# Editing a nanobody against ribonuclease VapC9

The target was the archaeal ribonuclease VapC9: MKVLLDTNILMAPEQLGLDVFSELERLGYLEWLVPQPVIEELSWLSEHSKKGRDRRAARVGLGLAARCARIPGYGEADDILETLAVDLGAAVLTSDRELKKRLSRRGITVIYPRQSRYLEIAMQKEY

The starting binder was a nanobody of 118 residues: QVKLEESGGGLVQAGGSLRLSCAASGSTFGILLIGWFRQAPGKEREFVADILTVDDTTYYADSVKGRFTIYRDNYKNTVYLQMNSLKPEDTAVYYCNAFVVRPGRDYWGQGTQVTVSS

The predicted pose of the binder on its target:
């Protein structure tokens, strides 16, 4: 199964101590996809984020992204994630509550972190 | 598990140079970042420099830019910190640090003392 990863999720292993990839494997998601704009944002944060811990988390995120498949994308990150999820038949792993609601309305499978300890698949909207 | 062993610390005159080494052993495949922190007496531990292992991109604290160089030997799982133009303010215990993707945690060496006399 395919899953798209956002910037915040790729920073979560340093910030939260969450083993994102082991949890994705547990849920049956083995194709990890990263939009190119997410990689560009991580690069920018690694140099320019205000807090040293966040700059380091972005460097960790770049290292994790190198173990994922890079996917071309254009425009705003949330729009890109929605478009790519539809086009690729992929789930989206996000901690953004508003993005989760938006994607769920589209019938897109959403995965989210719970209590900084594990990942959970959001309940799909019924037909 | 990852084990980190520092060496190369010592006493040096201001304006002098030292090279620190950190040898990584054990399950080193998952190391994403490797580098150095330091802690001066009565102060909090602070970042010095690190390397992102995927492409060897380096990052430095502002206080050491232009004076310190981090690099690694890909064959020996060893990271080096070349410290030039040393100042008394660089006096600290220097700790090797590695961030490992699985389980997503930091590993620390025991530290090596660097003392810069005026």
């Amino acid at each position: 199964m395919k899953v798209l990863l956002d910037t915040n999720i790729l920073m979560a292993p340093e910030q939260l101590g969450l083993d994102v990839f082991s949890e994705l494997e547990r849920l049956g998601y083995l194709e990890w996809l990263v939009p190119q704009p997410v990689i560009e944002e991580l690069s920018w944060l690694s140099e320019h984020s205000k807090k040293g811990r966040d700059r380091r988390a972005a460097r960790v995120g770049l290292g994790l992204a190198a173990r994922c498949a890079r996917i071309p994308g254009y425009g705003e990150a949330d729009d890109i994630l929605e478009t790519l999820a539809v086009d690729l038949g992929a789930a989206v792993l996000t901690s953004d509550r508003e993005l989760k609601k938006r994607l769920s309305r589209r019938g897109i499978t959403v995965i989210y972190p719970r209590q900084s300890r594990y990942l959970e698949i959001a309940m799909q909207k019924e037909y | 598990q990852v084990k980190l062993e520092e060496s190369g610390g010592g006493l040096v005159q201001a304006g002098g140079s030292l090279r620190l080494s950190c040898a990584a052993s054990g399950s080193t495949f998952g190391i994403l970042l490797i580098g150095w922190f330091r802690q001066a007496p009565g102060k909090e531990r602070e970042f010095v420099a690190d390397i992102l292992t995927v492409d060897d991109t380096t990052y430095y604290a502002d206080s050491v830019k232009g004076r310190f160089t981090i690099y690694r030997d890909n064959y020996k799982n060893t990271v080096y910190l070349q410290m030039n133009s040393l100042k008394p303010e660089d006096t600290a215990v220097y700790y090797c640090n590695a961030f490992v993707v699985r389980p997503g945690r930091d590993y620390w060496g025991q530290g090596t003392q660097v003392t810069v006399s005026s």

Residues are numbered sequentially along each chain, not by an antibody scheme. All structures were computed, and each effect on binding was estimated from the modelled interface rather than measured.

The site was mostly helical and drew mainly on two stretches of the target. One, from P13 to E25, mixed nonpolar residues with acidic ones. The other presented the arginines R56, R59 and R67 around a nonpolar surface formed by V60, L62, G63, L64 and A66. In the starting model, the binder's CDR1 and CDR2 loops lay along the arginine-rich stretch, while CDR3 reached both.

1. The first candidate carried L33F in CDR1, where the leucine rested against target R56, R59 and V60. It ranked far worse than the starting design, which remained the current lead. No reliable binding pose emerged, so there were no new contacts to inspect. A rigid aromatic ring may have been too large for the space between the arginines.

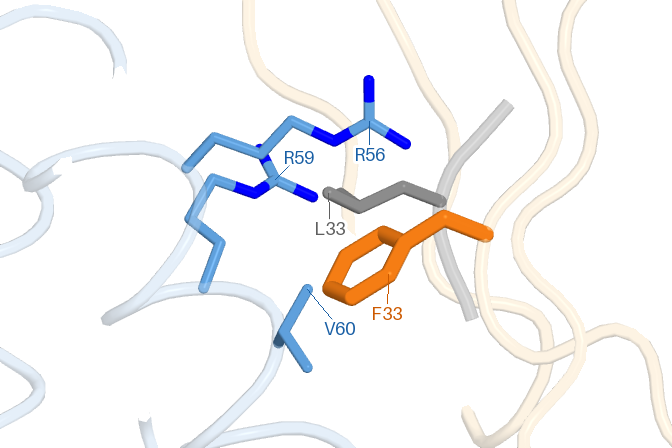
Binder edit L33F is shown beside target R56, R59 and V60, with the old side chain in gray, the new one in orange and target residues in blue. Each close-up shows one of several predicted models, with close polar atoms joined by dashes; a bond that most other predictions lack is treated as absent in the text.

2. G104T gave a side chain to a CDR3 glycine that only grazed target P13 and G17. The predicted effect was positive, and this candidate became the current lead. The threonine settled against target P13 and D19, probably filling space that glycine had left empty, and it brought a hydroxyl within hydrogen-bonding reach of the aspartate.

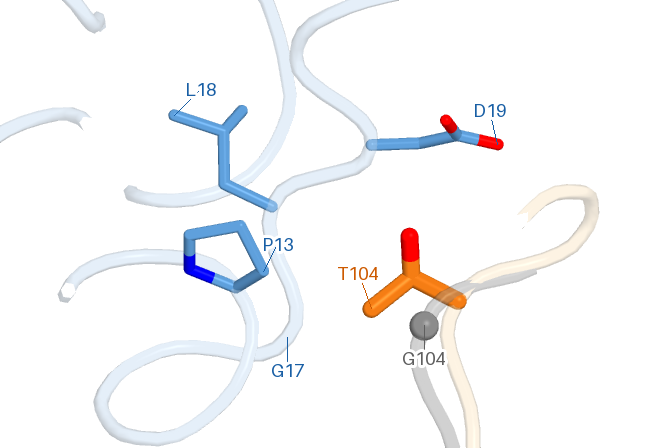
The G104T edit is shown with target P13, G17, L18 and D19.

3. L32I+V100T changed a CDR1 leucine that touched target G63, L64 and R67, along with a CDR3 valine that had no lasting contact with the target. The pair ranked better, and both edits were carried forward. I32 kept the leucine's partners and added target V60, while T100 stayed out of the interface. Elsewhere, binder I31 gained a backbone hydrogen bond to R67, and binder V101 and T104 reached R67 and L64 respectively, although binder L33 lost V60 and F99 lost R56. Isoleucine's branching may have suited the helix surface, but neither edit was tried alone, so neither could take the credit.

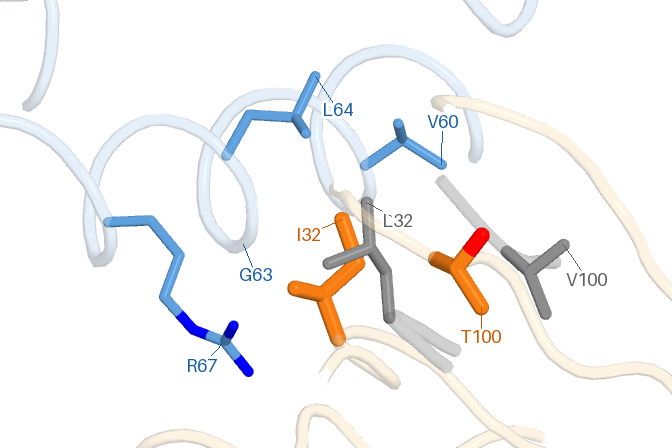
The L32I+V100T edits appear with target V60, G63, L64 and R67.

4. In CDR2, L52N replaced a leucine that leaned on target L62. The predicted effect was strongly negative, and the edit was dropped. Asparagine made only glancing contact with target L62 and G63. A leucine pair shields nonpolar surface from water, and a short polar amide was probably a poor substitute in that role.

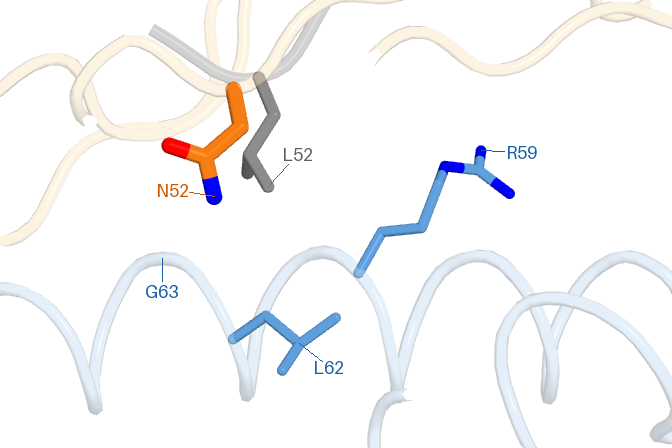
Target R59, L62 and G63 are drawn around the L52N edit.

5. P103H+D106W altered two CDR3 residues. The proline brushed target D19 and S22, and the aspartate formed a salt bridge with target R56 while sitting near the like charge of E14. This candidate ranked worse than the current lead. H103 found no steady partner, whereas W106 hydrogen-bonded to E14 and lay against R56 and V60. Contacts shifted around them: binder L33 traded R56 for V60, framework F47 met target R55 and R56, binder I31 lost its bond to R67, and binder Y59 left R59. The new packing may not have repaid the lost salt bridge, though removing proline could also have loosened the loop.

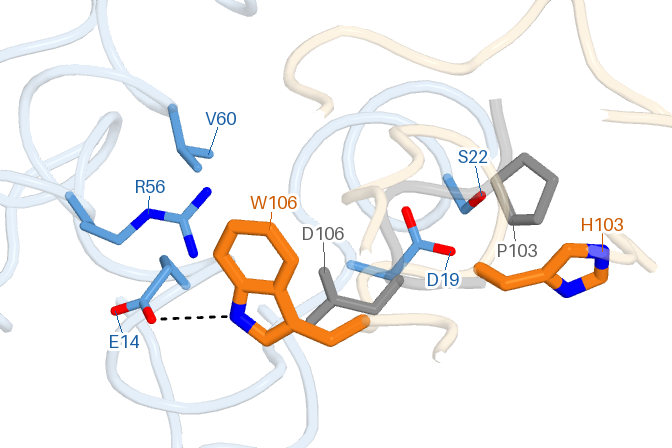
The P103H+D106W edits are shown with target E14, D19, S22, R56 and V60.

6. L33Q+T104H replaced the CDR1 leucine lying against target R56 and R59, and the CDR3 threonine that touched target P13, D19 and L64 and hydrogen-bonded to D19. It ranked far worse and was set aside. The binder could not be placed with confidence, and the effects of the two edits could not be separated. Burying a polar glutamine and giving up the threonine's hydroxyl were both plausible costs.

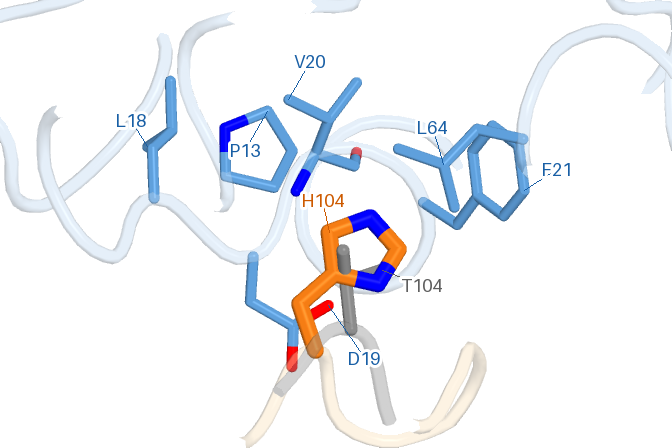
The T104H edit is seen among target P13, L18, D19, V20, F21 and L64.

7. Y59D+N97K put charges in place of a CDR2 tyrosine that rested on target R59 and a CDR3 asparagine that hydrogen-bonded to target R56. The ranking was essentially unchanged, and the current lead stayed. Binder D59 formed a salt bridge with target R55 and still touched R59, while K97 paired with target E14. Binder F47, L52 and T57 also gained contacts with R56 or R59, but R56 lost its packing with binder L33 and its salt bridge with D106. The gains and losses apparently cancelled, a reminder that new charge pairs can come at the expense of existing ones.

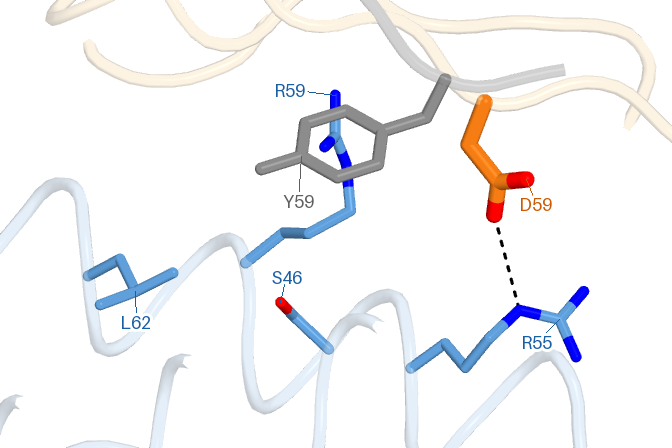
Binder edit Y59D is shown with target S46, R55, R59 and L62.

8. D50Y+Y59F edited two CDR2 residues that both lay against target R59, the aspartate also forming a salt bridge with it. The predicted effect was large and negative, so neither edit was kept. The model offered no trustworthy pose. Exchanging the arginine's charge partner for a bulky ring seemed the likelier cause, but a cost from Y59F could not be excluded.

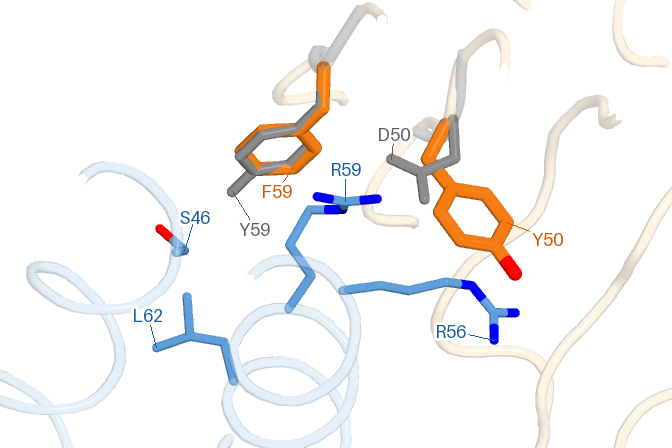
The D50Y+Y59F edits are laid onto the earlier design's pose, beside target S46, R56, R59 and L62.

9. T104N exchanged the CDR3 threonine that contacted target P13, D19 and L64, with backbone and side-chain hydrogen bonds to D19. This candidate ranked better and took over as the current lead. Asparagine kept P13, D19 and the backbone bond, touched F21 instead of L64, and hydrogen-bonded to the backbone of target V20 and F21. An amide can both donate and accept hydrogen bonds, and its reach probably suited the main chain where the target's loop entered a helix.

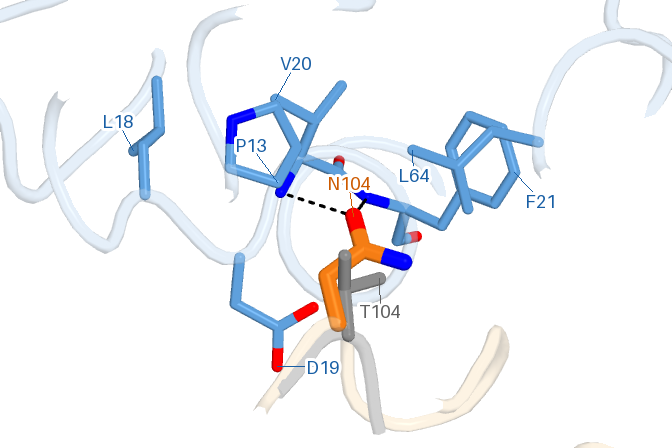
The T104N edit appears with target P13, L18, D19, V20, F21 and L64.

10. V101E placed an acid where a CDR3 valine nestled among target F21, L64 and R67. Its predicted effect was negative, and valine was retained. The glutamate formed a salt bridge with R67 and still touched F21, but it lost L64, while binder I32 lost R67 and F47 lost R59. The charge pair apparently did not make up for disturbing a largely nonpolar patch.

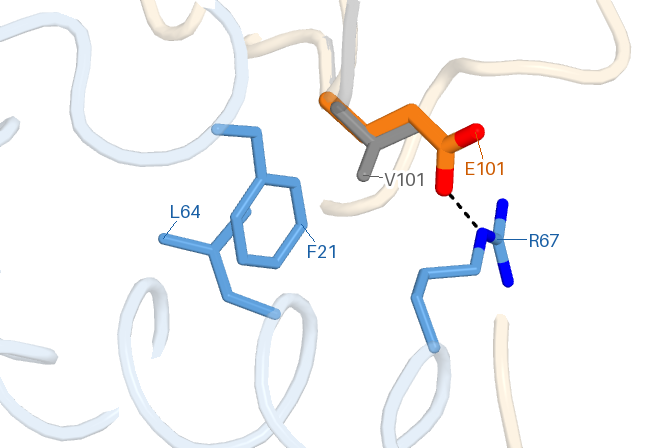
Target F21, L64 and R67 are drawn beside the V101E edit.

11. N104R replaced the asparagine that lay against target P13, D19 and F21 and bonded to the backbone of V20 and F21. The candidate ranked worse than the current lead. Arginine touched P13, G17 and D19, kept the backbone bond to D19 and hydrogen-bonded to the P13 backbone. Binder R102 gained contact with F21, and I32 lost L64. The long side chain no longer bonded to V20 and F21, which probably mattered more than what it gained.

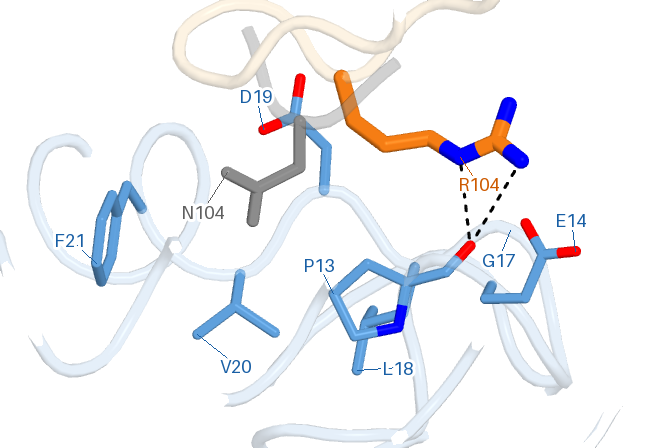
The N104R edit is shown with target residues including P13, G17, D19, V20 and F21.

12. I32V trimmed the CDR1 isoleucine that spanned target V60, G63, L64 and R67. The predicted effect was neutral, and the current lead kept its isoleucine. Valine held on to G63 and R67 but no longer reached V60 or L64. Those contacts seemed dispensable here, perhaps because binder F99 and V101 also covered the same target residues.

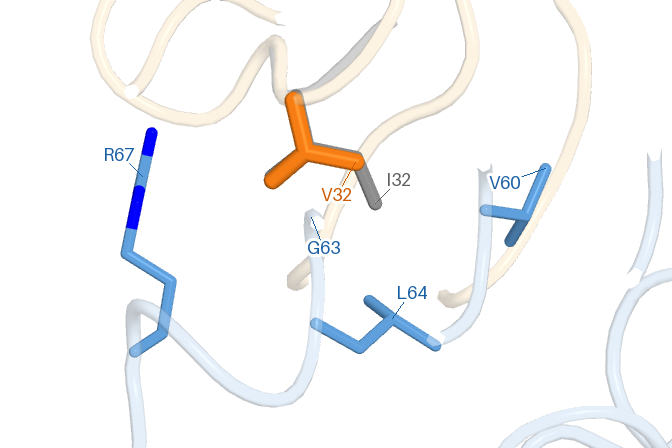
The I32V edit is seen against target V60, G63, L64 and R67.

13. I32F+D50Y put aromatic rings in place of that same isoleucine, on target V60, G63, L64 and R67, and of the CDR2 aspartate paired with target R59. It ranked far worse and was discarded. No dependable arrangement of the complex was found. Both candidates containing D50Y had now fared this way, which cast suspicion on that edit without isolating it. Phenylalanine might also have crowded the helix near target G63.

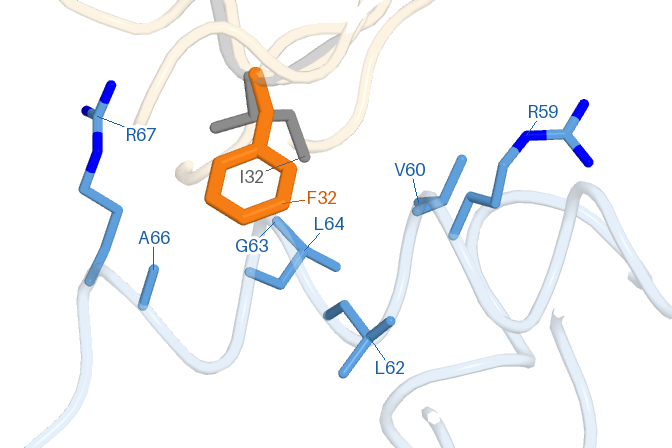
The I32F edit is laid onto the earlier design's pose, near target residues including V60, G63, L64 and R67.

14. L52Q substituted glutamine for the CDR2 leucine in contact with target L62. The predicted effect was negative, leaving the current lead in place. Glutamine hydrogen-bonded to the backbone of target R59 but gave up L62, and across the interface binder N104 lost its packing and hydrogen bond with F21. Together with L52N, this suggested that nonpolar contact was worth more at this position than an amide's polar interactions.

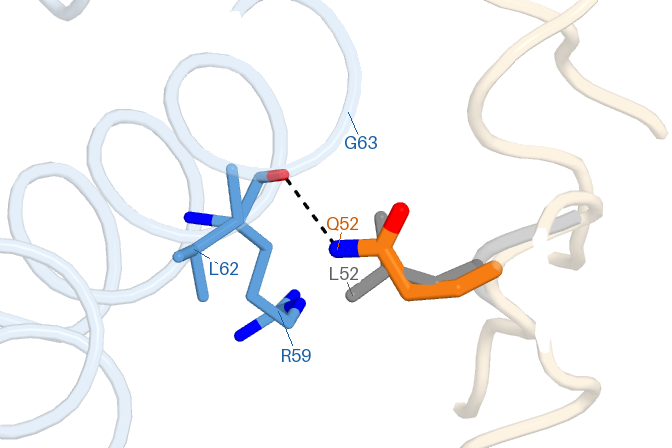
The L52Q edit is shown with target R59, L62 and G63.

15. N104F swapped in a nonpolar ring for the asparagine that touched target P13, D19 and F21 and bonded to the main chain of V20 and F21. It ranked worse and was not kept. Phenylalanine covered P13, D19, F21 and L64 but made none of the hydrogen bonds, and binder I32 and V101 both lost contact with R67. As with arginine, extra bulk did not seem to replace well-placed bonds to the target backbone.

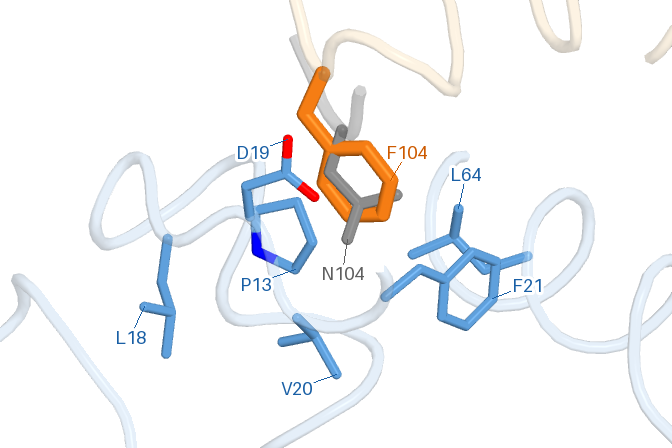
Target P13, L18, D19, V20, F21 and L64 surround the N104F edit.

16. D106L removed the CDR3 charge that both paired with target R56 and sat close to the acidic E14. The predicted effect was negative, so aspartate stayed. Leucine only skimmed R56, and binder N104 no longer rested on F21. Attraction to R56 probably outweighed any repulsion from E14, a reading that also fitted the earlier candidate containing D106W.

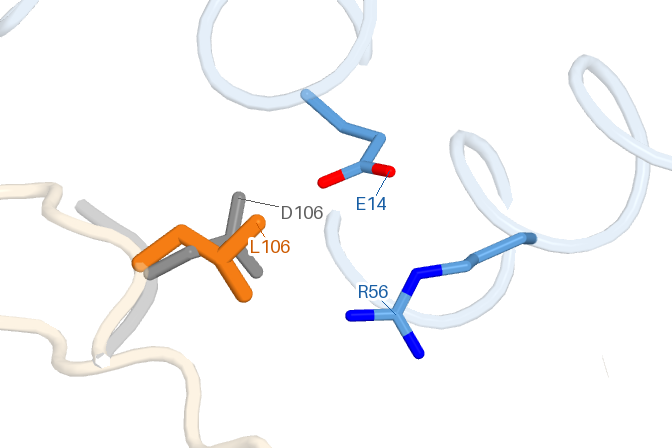
The D106L edit appears with target E14 and R56.

17. F99L shrank the CDR3 phenylalanine that bridged target P13 and V60. This candidate ranked far worse than the current lead. Leucine retained only V60, while binder I32 lost R67, F47 lost R59 and N104 lost P13. The spread of these losses suggested that the ring had helped seat the whole binder across the two stretches of the site.

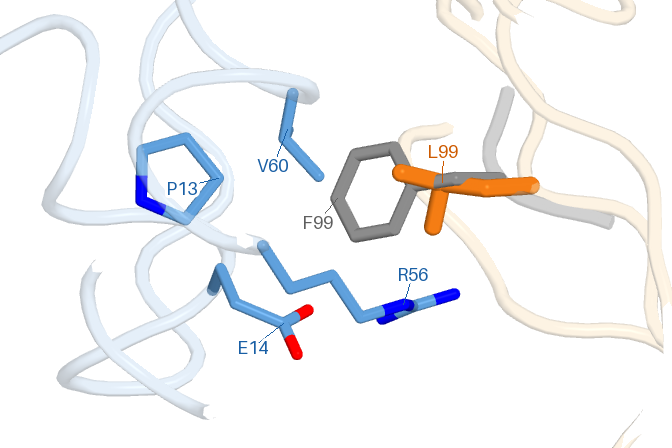
The F99L edit is shown with target P13, E14, R56 and V60.

The best design overall was candidate 9, which differed from the start by L32I+V100T+G104N. It ranked far better than the starting nanobody, and its interface was predicted with confidence.

Its sequence was: QVKLEESGGGLVQAGGSLRLSCAASGSTFGIILIGWFRQAPGKEREFVADILTVDDTTYYADSVKGRFTIYRDNYKNTVYLQMNSLKPEDTAVYYCNAFTVRPNRDYWGQGTQVTVSS

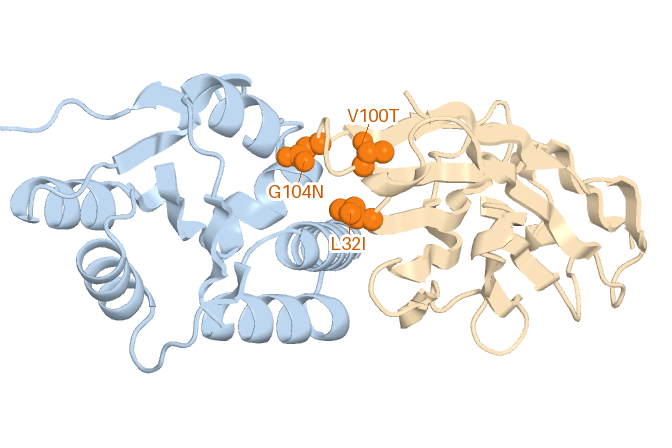
The whole final complex is shown with the target in pale blue, the binder in pale orange and the side chains that differ from the start as orange spheres.

Taken together, the predictions favored a binder with closely fitted nonpolar side chains at the center of the site. These were an aromatic ring at position 99 spanning target P13 and V60, leucine at 52 against L62, and valine at 101 among F21, L64 and R67. Binder position 32 accepted either isoleucine or valine over target G63, and leucine was the best residue tried at 33, beside R56 and R59.

Around that center, the predictions favored specific polar partners. Asparagine at binder position 104, bonded to the backbone of target V20 and F21, ranked above everything else tried there. Aspartate at 106 suited target R56 despite nearby E14, and aspartate at 50 probably served R59 in the same way, although that evidence came only from paired edits. The changes to avoid were an aromatic ring at 33 and probably at 50, amides at 52, leucine at 99, an acid at 101, bulky residues at 104 and loss of the charge at 106. A new salt bridge or hydrogen bond was not enough to improve predicted binding when it displaced these interactions.